The target is an SGNH domain-containing protein from the nematode Caenorhabditis remanei, or possibly one domain of it. The site is an exposed strand, with loops and helices on either side, and the binder is an 86-residue minibinder.

Target: MKAQMLKFISNIKYKMYILDAFPAIDRWKIPRIGFMMRNGTDPVAIDNMLVRRTSDYFMSRKRYAQLLKDCGEKCIMIDYVPEFYKRSTNTFRTFDKKGFSYFTTEMHLTPHGIEKIRHIWKDICGKLQN

Starting binder: HRREVEIDISLRLDVPFANIVILLELSNGDPLIIMIDPNGDPEILEVDKNGDMDIVDPKDILEKEVEIENNPDGVDIHIRLRLYIH

Co-folded model of the target and the binder:
Amino acid sequence: MKAQMLKFISNIKYKMYILDAFPAIDRWKIPRIGFMMRNGTDPVAIDNMLVRRTSDYFMSRKRYAQLLKDCGEKCIMIDYVPEFYKRSTNTFRTFDKKGFSYFTTEMHLTPHGIEKIRHIWKDICGKLQN
Amino acid sequence: HRREVEIDISLRLDVPFANIVILLELSNGDPLIIMIDPNGDPEILEVDKNGDMDIVDPKDILEKEVEIENNPDGVDIHIRLRLYIH
Repeated sequence: MKAQMLKFISNIKYKMYILDAFPAIDRWKIPRIGFMMRNGTDPVAIDNMLVRRTSDYFMSRKRYAQLLKDCGEKCIMIDYVPEFYKRSTNTFRTFDKKGFSYFTTEMHLTPHGIEKIRHIWKDICGKLQN
Repeated sequence: HRREVEIDISLRLDVPFANIVILLELSNGDPLIIMIDPNGDPEILEVDKNGDMDIVDPKDILEKEVEIENNPDGVDIHIRLRLYIH
């Protein structure tokens, strides 16, 4: 599994990472964030309105945990969830304090979302330059 | 100001498809990050030597083809991109 997981058919120099699942959002509801905030809506309620199908998220997290066990040290997992998690409410925060979404779709981040995870990639890319 | 980059990568996974991030080293040494979900729609980050990242504007992605083929023994992924970056 490990060797096959990392097998490449290309001549291009690259490294592959597995991005652990994080909650997907409904992009069509993003415009509602600002209105709900101005109306004093609880941030948790806004997150719940945006996040789709949390059961799929939990099942994906379980599947990726098993993949890591099977792949061992050859698999490198990146996890964005801790960067958005609010411990005070035990929720995944999907928008910033100005009402801008961190996400566009399932895996795609907005520029605001990138600011939250920038340090992960800066660290990885800094180590690779050695 | 900008340069055109072509990427053609074929990958084989021995497991069910997962969300994949590919860190490429371009010919000039600069990193490029390709984030691929199960639907095959990529988001691309260009990264400079200081680690500053920008999302490649979708209008600067001139061609994108991500083919994901699920087989009983694994998953074949083919990624072809042509894009403008700094």

All structures and effects on binding here are a model's predictions, presumably sensible ones, rather than measurements.

At the start, the binder's second strand pairs with target Lys13 to Tyr17 through backbone hydrogen bonds. Other binder strands lie against the target surface around Ile114 and Trp121. Each mutant is made from, and compared with, the best design so far, called the working design.

D14S/I55V is predicted to diminish binding sharply. Binder Asp14, in a loop, only grazes the target, while Ile55, on the fifth strand, rests against target Thr110, Pro111 and Ile114. Valine is a methyl group smaller and may underfill that patch, but the mutant cannot be placed reliably, and either edit could be responsible.

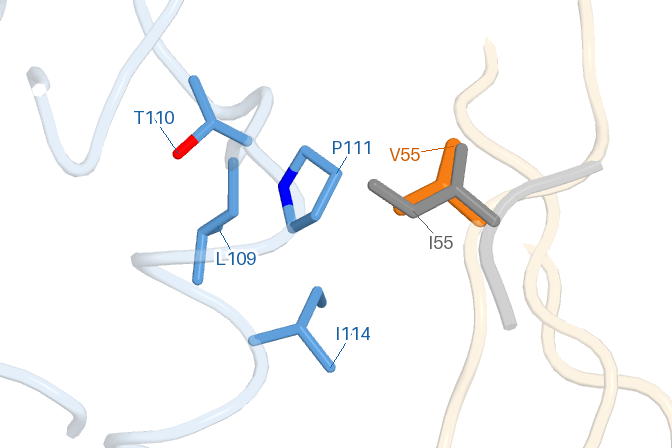
I55V laid onto the earlier pose beside target Thr110, Pro111 and Ile114, with the old side chain gray, the new one orange and target residues blue. Dashes in these pictures mark polar contacts in a single prediction; the discussion ignores those that don't recur across predictions.

P42A/E43D is computed to be unfavorable. Binder position 42 skims target His108 as either proline or alanine. Glu43, on the fourth strand, lies against His108 and hydrogen-bonds to the backbone of target Leu109. Aspartate bonds to His108 instead, probably because it is too short to reach that backbone. The pose also shifts, and the binder's first strand leaves target Tyr14 and Met16 for residues near the target's N-terminus.

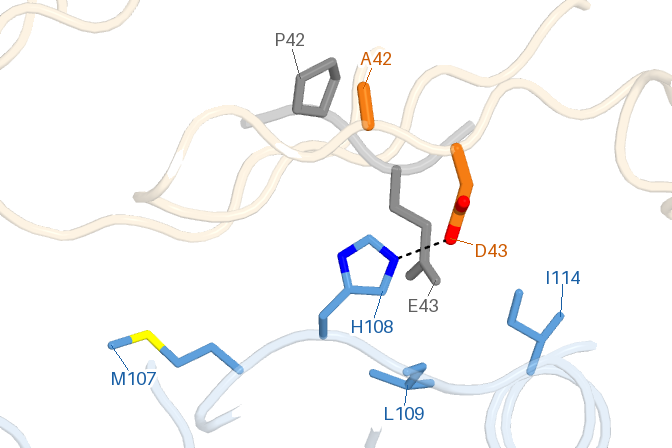
P42A/E43D near target Met107, His108 and Leu109.

With R12M/N19G, the model finds the design far less likely to bind and offers no dependable pose. Binder Arg12 hardly meets the target. Asn19, in the loop before the second strand, touches target Leu19, Tyr64 and Met107 and hydrogen-bonds to Leu19 and Tyr64. Glycine removes the side chain and loosens the backbone, making it the likelier cause.

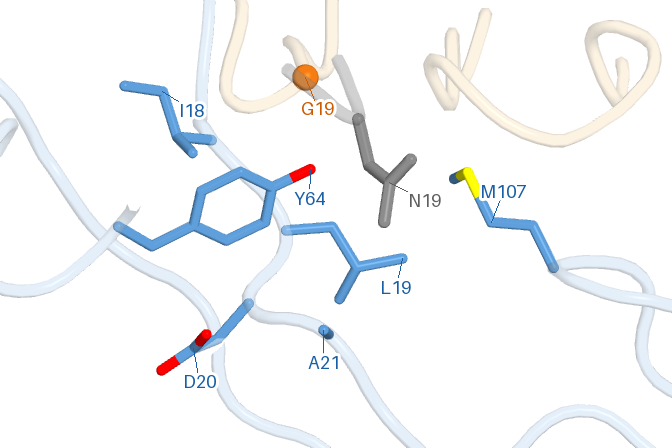
N19G laid onto the earlier pose near target Leu19, Tyr64 and Met107.

N19Y/D41E is predicted to be severely damaging, again leaving the pose uncertain. Tyrosine puts a bulky ring where the small amide of binder Asn19 sits, and glutamate lengthens Asp41, a loop residue resting on target His108. Both a smaller and a larger residue at 19 accompany large losses, which suggests a snug fit for asparagine, though neither edit is tested alone.

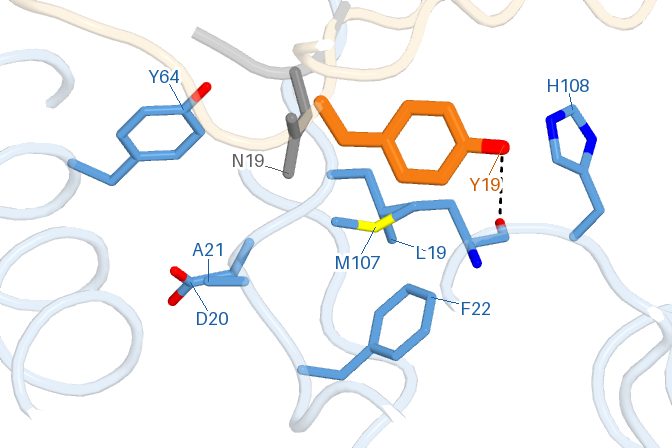
N19Y among target Leu19, Tyr64, Met107 and His108.

L11S/I22V is predicted to boost binding. Binder Leu11, on the first strand, and Ile22, on the second, both lean on target Tyr14. After the edits, Ser11 touches target Met16, and Val22 touches both Tyr14 and Met16. Smaller side chains may let the binder's sheet settle more comfortably over these residues, although the credit cannot be divided. This mutant becomes the working design.

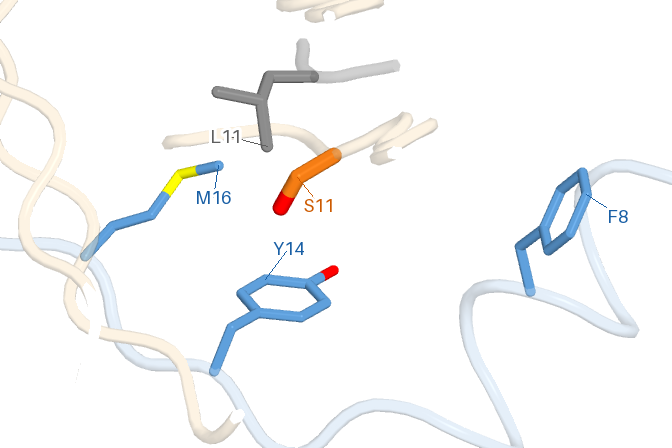
L11S near target Phe8, Tyr14 and Met16.

V21I/M53G is predicted to destabilize the complex greatly, and no trustworthy pose emerges. Binder Val21 pairs with the backbone of target Tyr17 and fits against Leu19 and Trp121, where isoleucine may be crowded. Binder Met53, on the fifth strand, covers target Ile114, Arg118 and Trp121. Glycine offers no such cover and is also a poor strand former.

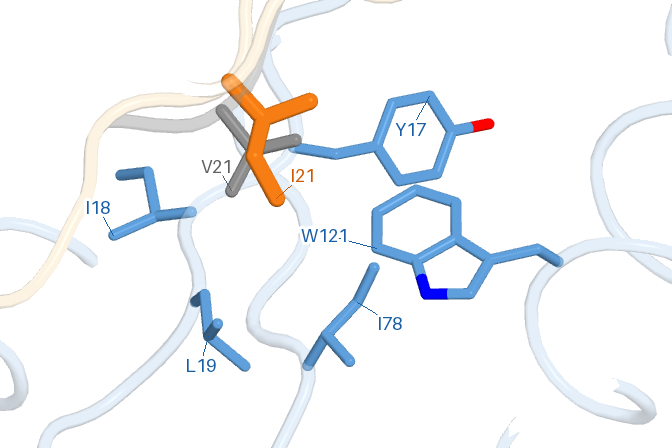
V21I beside target Tyr17, Leu19 and Trp121.

S10D/L24F is less likely to bind, by the model. Binder position 10 stays at the fringe of target Tyr14, and Phe24, on the second strand, meets target Ile12 and Tyr14 just as leucine does. The ring thus finds no new partner. Farther away, binder Asn19 loses hydrogen bonds to target Leu19 and Tyr64, so a small displacement of the binder may be the cost.

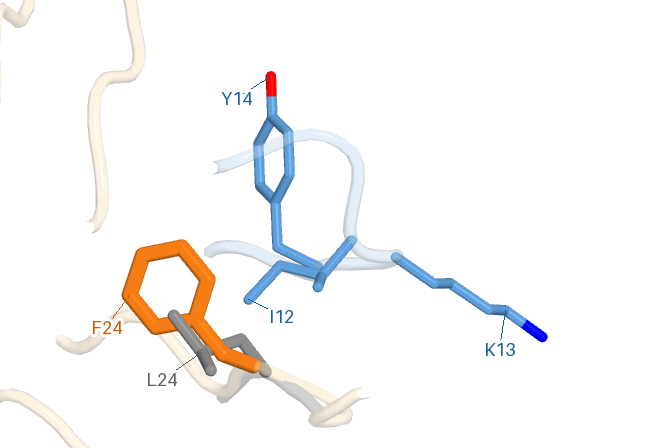
L24F next to target Ile12, Lys13 and Tyr14.

The model computes A18G/M35S to be unfavorable. Binder Ala18, in a loop, nestles against target Ile18 and Tyr64, whereas glycine only brushes Tyr64. Binder Met35, on the third strand, reaches target Tyr80, and serine falls short. Both edits strip away nonpolar contact, a plausible reason for the loss.

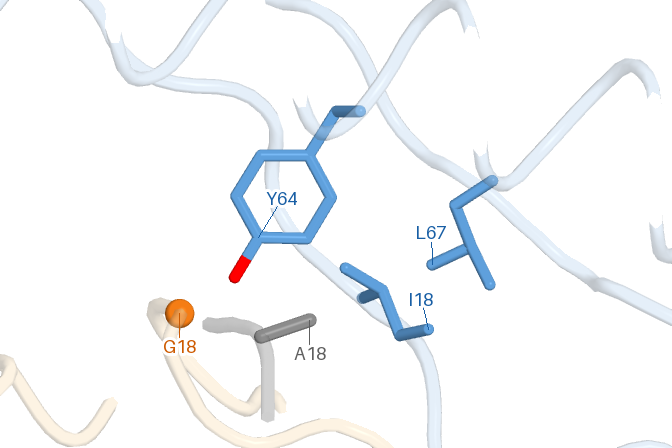
A18G near target Ile18, Tyr64 and Leu67.

F17A/E43Q is predicted to be tolerated, with about the same standing as the working design. Binder Phe17 makes only glancing contact with target Arg63 and Tyr64, and alanine there touches target Ile18, so the ring seems dispensable. Binder Gln43 has glutamate's length and keeps both the His108 contact and the hydrogen bond to the Leu109 backbone on the target. Neither edit is carried forward from here.

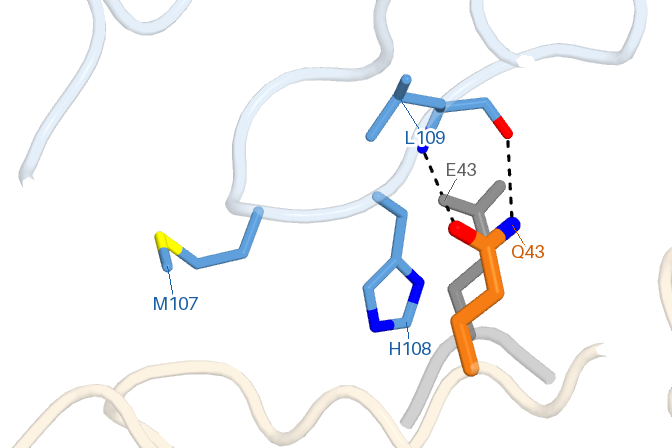
E43Q alongside target Met107, His108 and Leu109.

I9V/E43D is predicted to diminish binding. Binder position 9, on the first strand, touches target Tyr14 either way. Asp43 again trades the bond to the target's Leu109 backbone for one to His108, and binder Asn19 and Met35 lose contacts too. Set beside the earlier aspartate and glutamine mutants, this suggests that reach matters more than charge at 43.

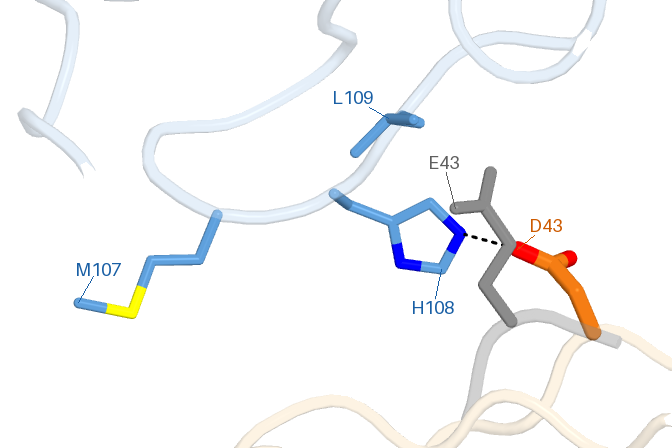
E43D with target Met107, His108 and Leu109.

P31F/E43Q is predicted to be advantageous. Binder Pro31, on the third strand, touches only target Cys125, while phenylalanine extends along that helix to Leu128 and on to Gln129. Nearby, binder Gly29 gains a backbone hydrogen bond to target Gln129, and Ser27 meets target Phe8. Gln43 preserves the bond to the target's Leu109 backbone. The broader contact of the ring is the likelier source of the gain, though it is not isolated. Both edits enter the working design.

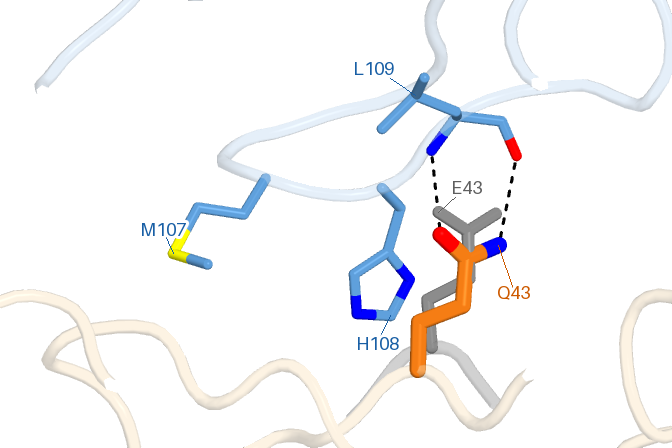
E43Q by target Met107, His108 and Leu109.

S11I/I68V is computed to be strongly unfavorable. Binder Ser11 now sits lightly against target Tyr14 and Met16, isoleucine makes no lasting contact there, and position 68, on the sixth strand, is off the interface in both forms. The pose shifts, costing binder Ile9, Phe17 and Asn19 contacts. Bulk at 11 may be unwelcome, consistent with the gain when leucine gives way to serine, but the edit at 68 could also disturb the binder's fold.

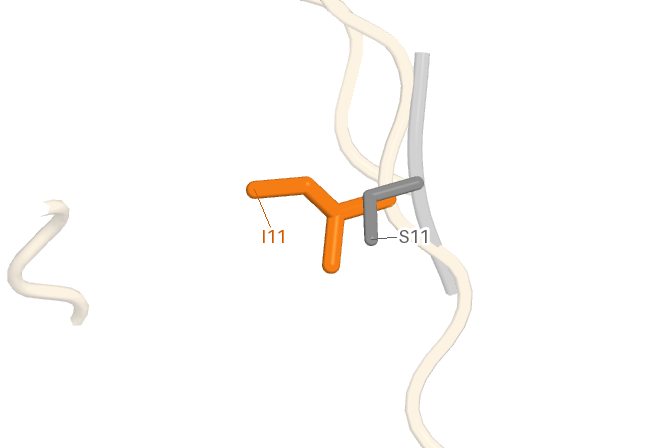
S11I with the old binder laid onto the new pose, and no target residue close enough to be drawn.

By the model, L23F/F31Y is much less likely to bind. Binder Leu23 pairs with the backbone of target Lys15 and lies against Tyr17 and Cys125. Phenylalanine keeps all this and adds target Trp121, Ile124 and Leu128. However, binder Tyr31 retains only Cys125, and Gly29 loses its bond to target Gln129. The enlarged side chains may compete for the same stretch of helix, so more contact at one position need not make a better interface.

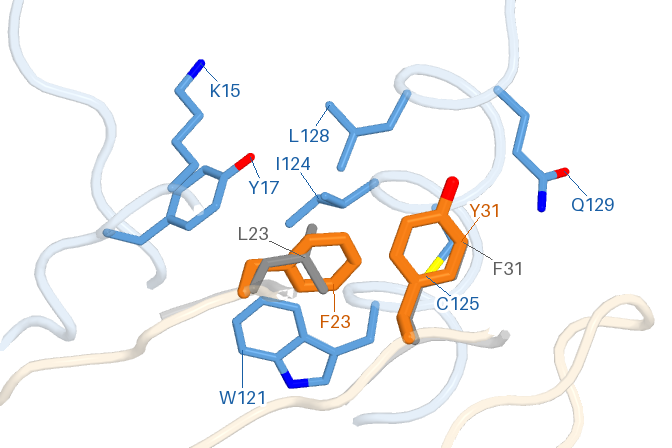
L23F/F31Y among target Tyr17, Trp121, Ile124, Cys125, Leu128 and Gln129.

K49R/M53I is predicted to leave binding about unchanged. Binder position 49, in a loop, stays positive and only skirts target Gln129. Binder Ile53 covers target Ile114, Arg118 and Trp121 as methionine does, though the backbone hydrogen bond to Arg118 is gone. Compared with the glycine mutant, this suggests that 53 needs hydrophobic bulk more than a particular shape. The working design keeps Lys49 and Met53.

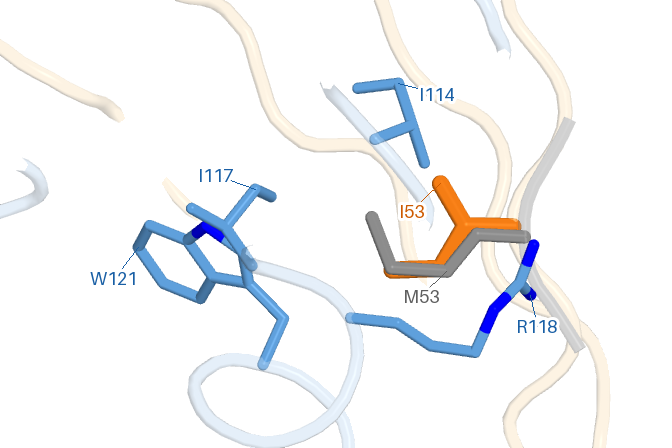
M53I against target Ile114, Ile117, Arg118 and Trp121.

I20V/K49R is computed to be roughly neutral. Binder position 20, on the second strand, has only slight contact with target Met16 and Tyr17 before and after, and Arg49 remains peripheral. Conservative edits at such lightly engaged positions presumably have little to gain or lose. Neither is adopted.

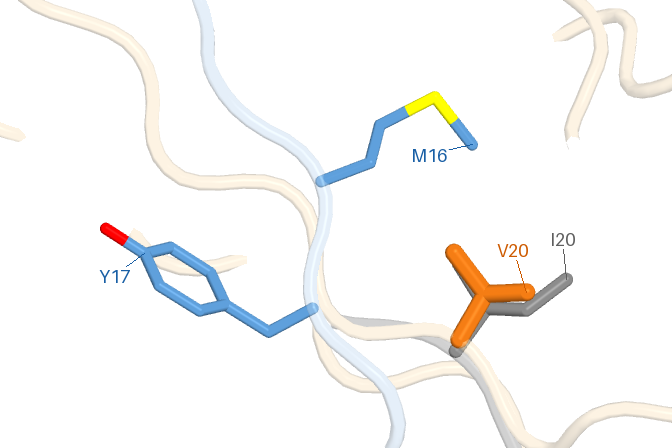
I20V near target Met16 and Tyr17.

For P38K/L45K, the prediction is a greatly destabilized complex. Binder Pro38, in a loop, grazes target Met107, and Leu45, on the fourth strand, rests on target Ile114. Neither lysine keeps a steady contact, and binder Asp41 loses its backbone bond to target His108. A charged side chain is probably a poor partner for nonpolar Ile114, and removing the proline may also relax the loop.

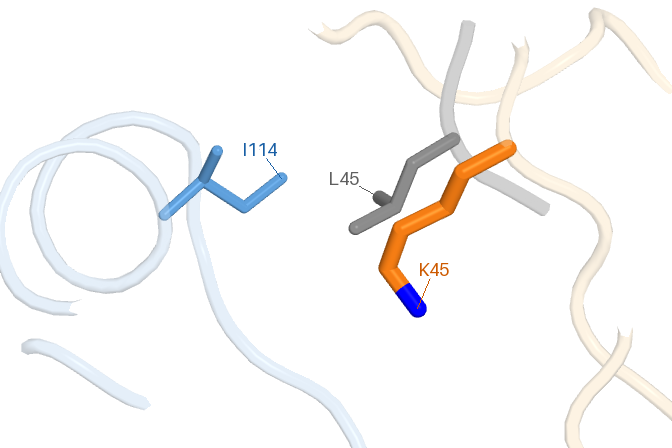
L45K near target Ile114.

L23R/E25P is predicted to be highly damaging, leaving no credible pose. Binder Leu23 and Glu25 pair with the backbone of target Lys15 and Lys13. Arginine brings a charge into the largely nonpolar space by target Tyr17 and Cys125, while proline lacks a backbone NH and fits poorly in a paired strand. Either could undo the pairing.

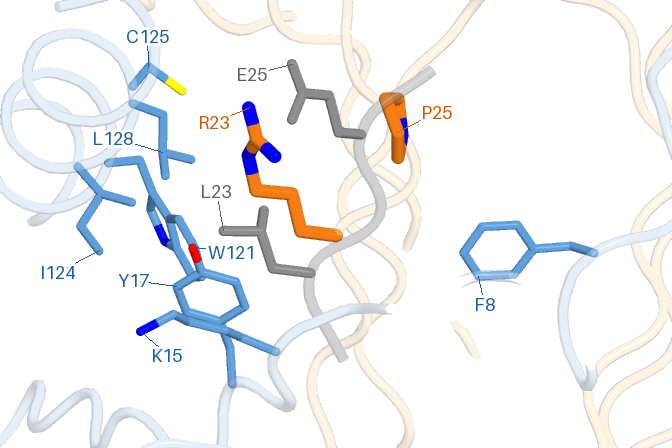
L23R/E25P near target Lys15, Tyr17, Trp121 and Cys125.

R3L/V5I is predicted to diminish binding. Binder Arg3 and Val5, on the first strand, have no persistent target contact. Leu3 now meets target Gln4 and Leu6, and Ile5 meets target Phe8, while binder Leu23 loses target Cys125. Contact near the target's N-terminus may come at the expense of the central fit, but these changes do not fully explain the result.

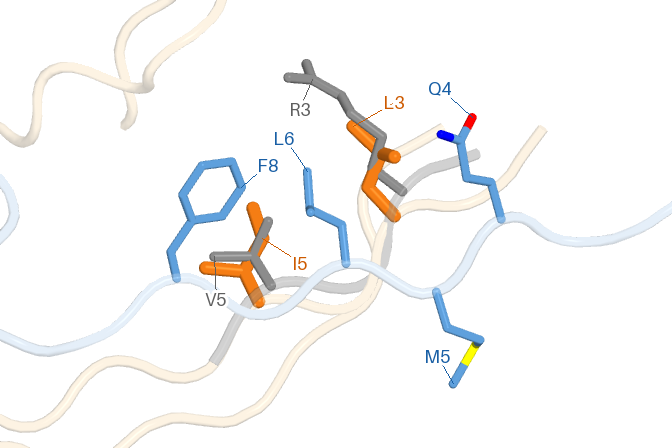
R3L/V5I beside target Gln4, Met5, Leu6 and Phe8.

The best design overall is therefore the starting binder with L11S/I22V/P31F/E43Q. It is predicted to be far more likely to bind than the start, and its interface is modelled with confidence.

Final binder: HRREVEIDISSRLDVPFANIVVLLELSNGDFLIIMIDPNGDPQILEVDKNGDMDIVDPKDILEKEVEIENNPDGVDIHIRLRLYIH

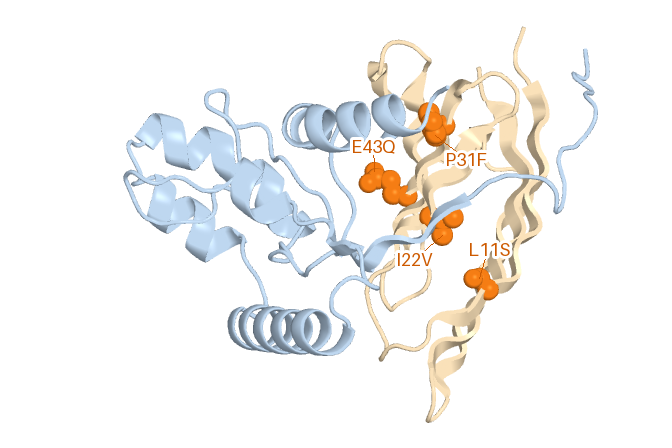
The final complex, with the target pale blue, the binder pale orange and side chains that differ from the start as orange spheres.

The predictions favor a binder whose positions 21, 23 and 25 pair with the backbone of target Tyr17, Lys15 and Lys13, with moderately sized hydrophobic side chains at 21 and 23. Just before that strand, they favor Asn19 for its hydrogen bonds to target Leu19 and Tyr64. Over target Tyr14 and Met16, the smaller pair Ser11 and Val22 is preferred.

On the helical side, the model favors phenylalanine at binder 31 against target Cys125 and Leu128, methionine at 35 toward Tyr80, and hydrophobic residues at 45, 53 and 55 around Ile114, with methionine or isoleucine at 53. Binder position 43 suits glutamine or glutamate, long enough to reach the target's Leu109 backbone.

Since the edits come in pairs, these preferences are inferences. With that caution, the predictions argue against glycine at binder 18, 19 or 53, a ring at 19, aspartate at 43, a positive charge at 23 or 45, proline in the paired strand, and enlarging 23 and 31 together.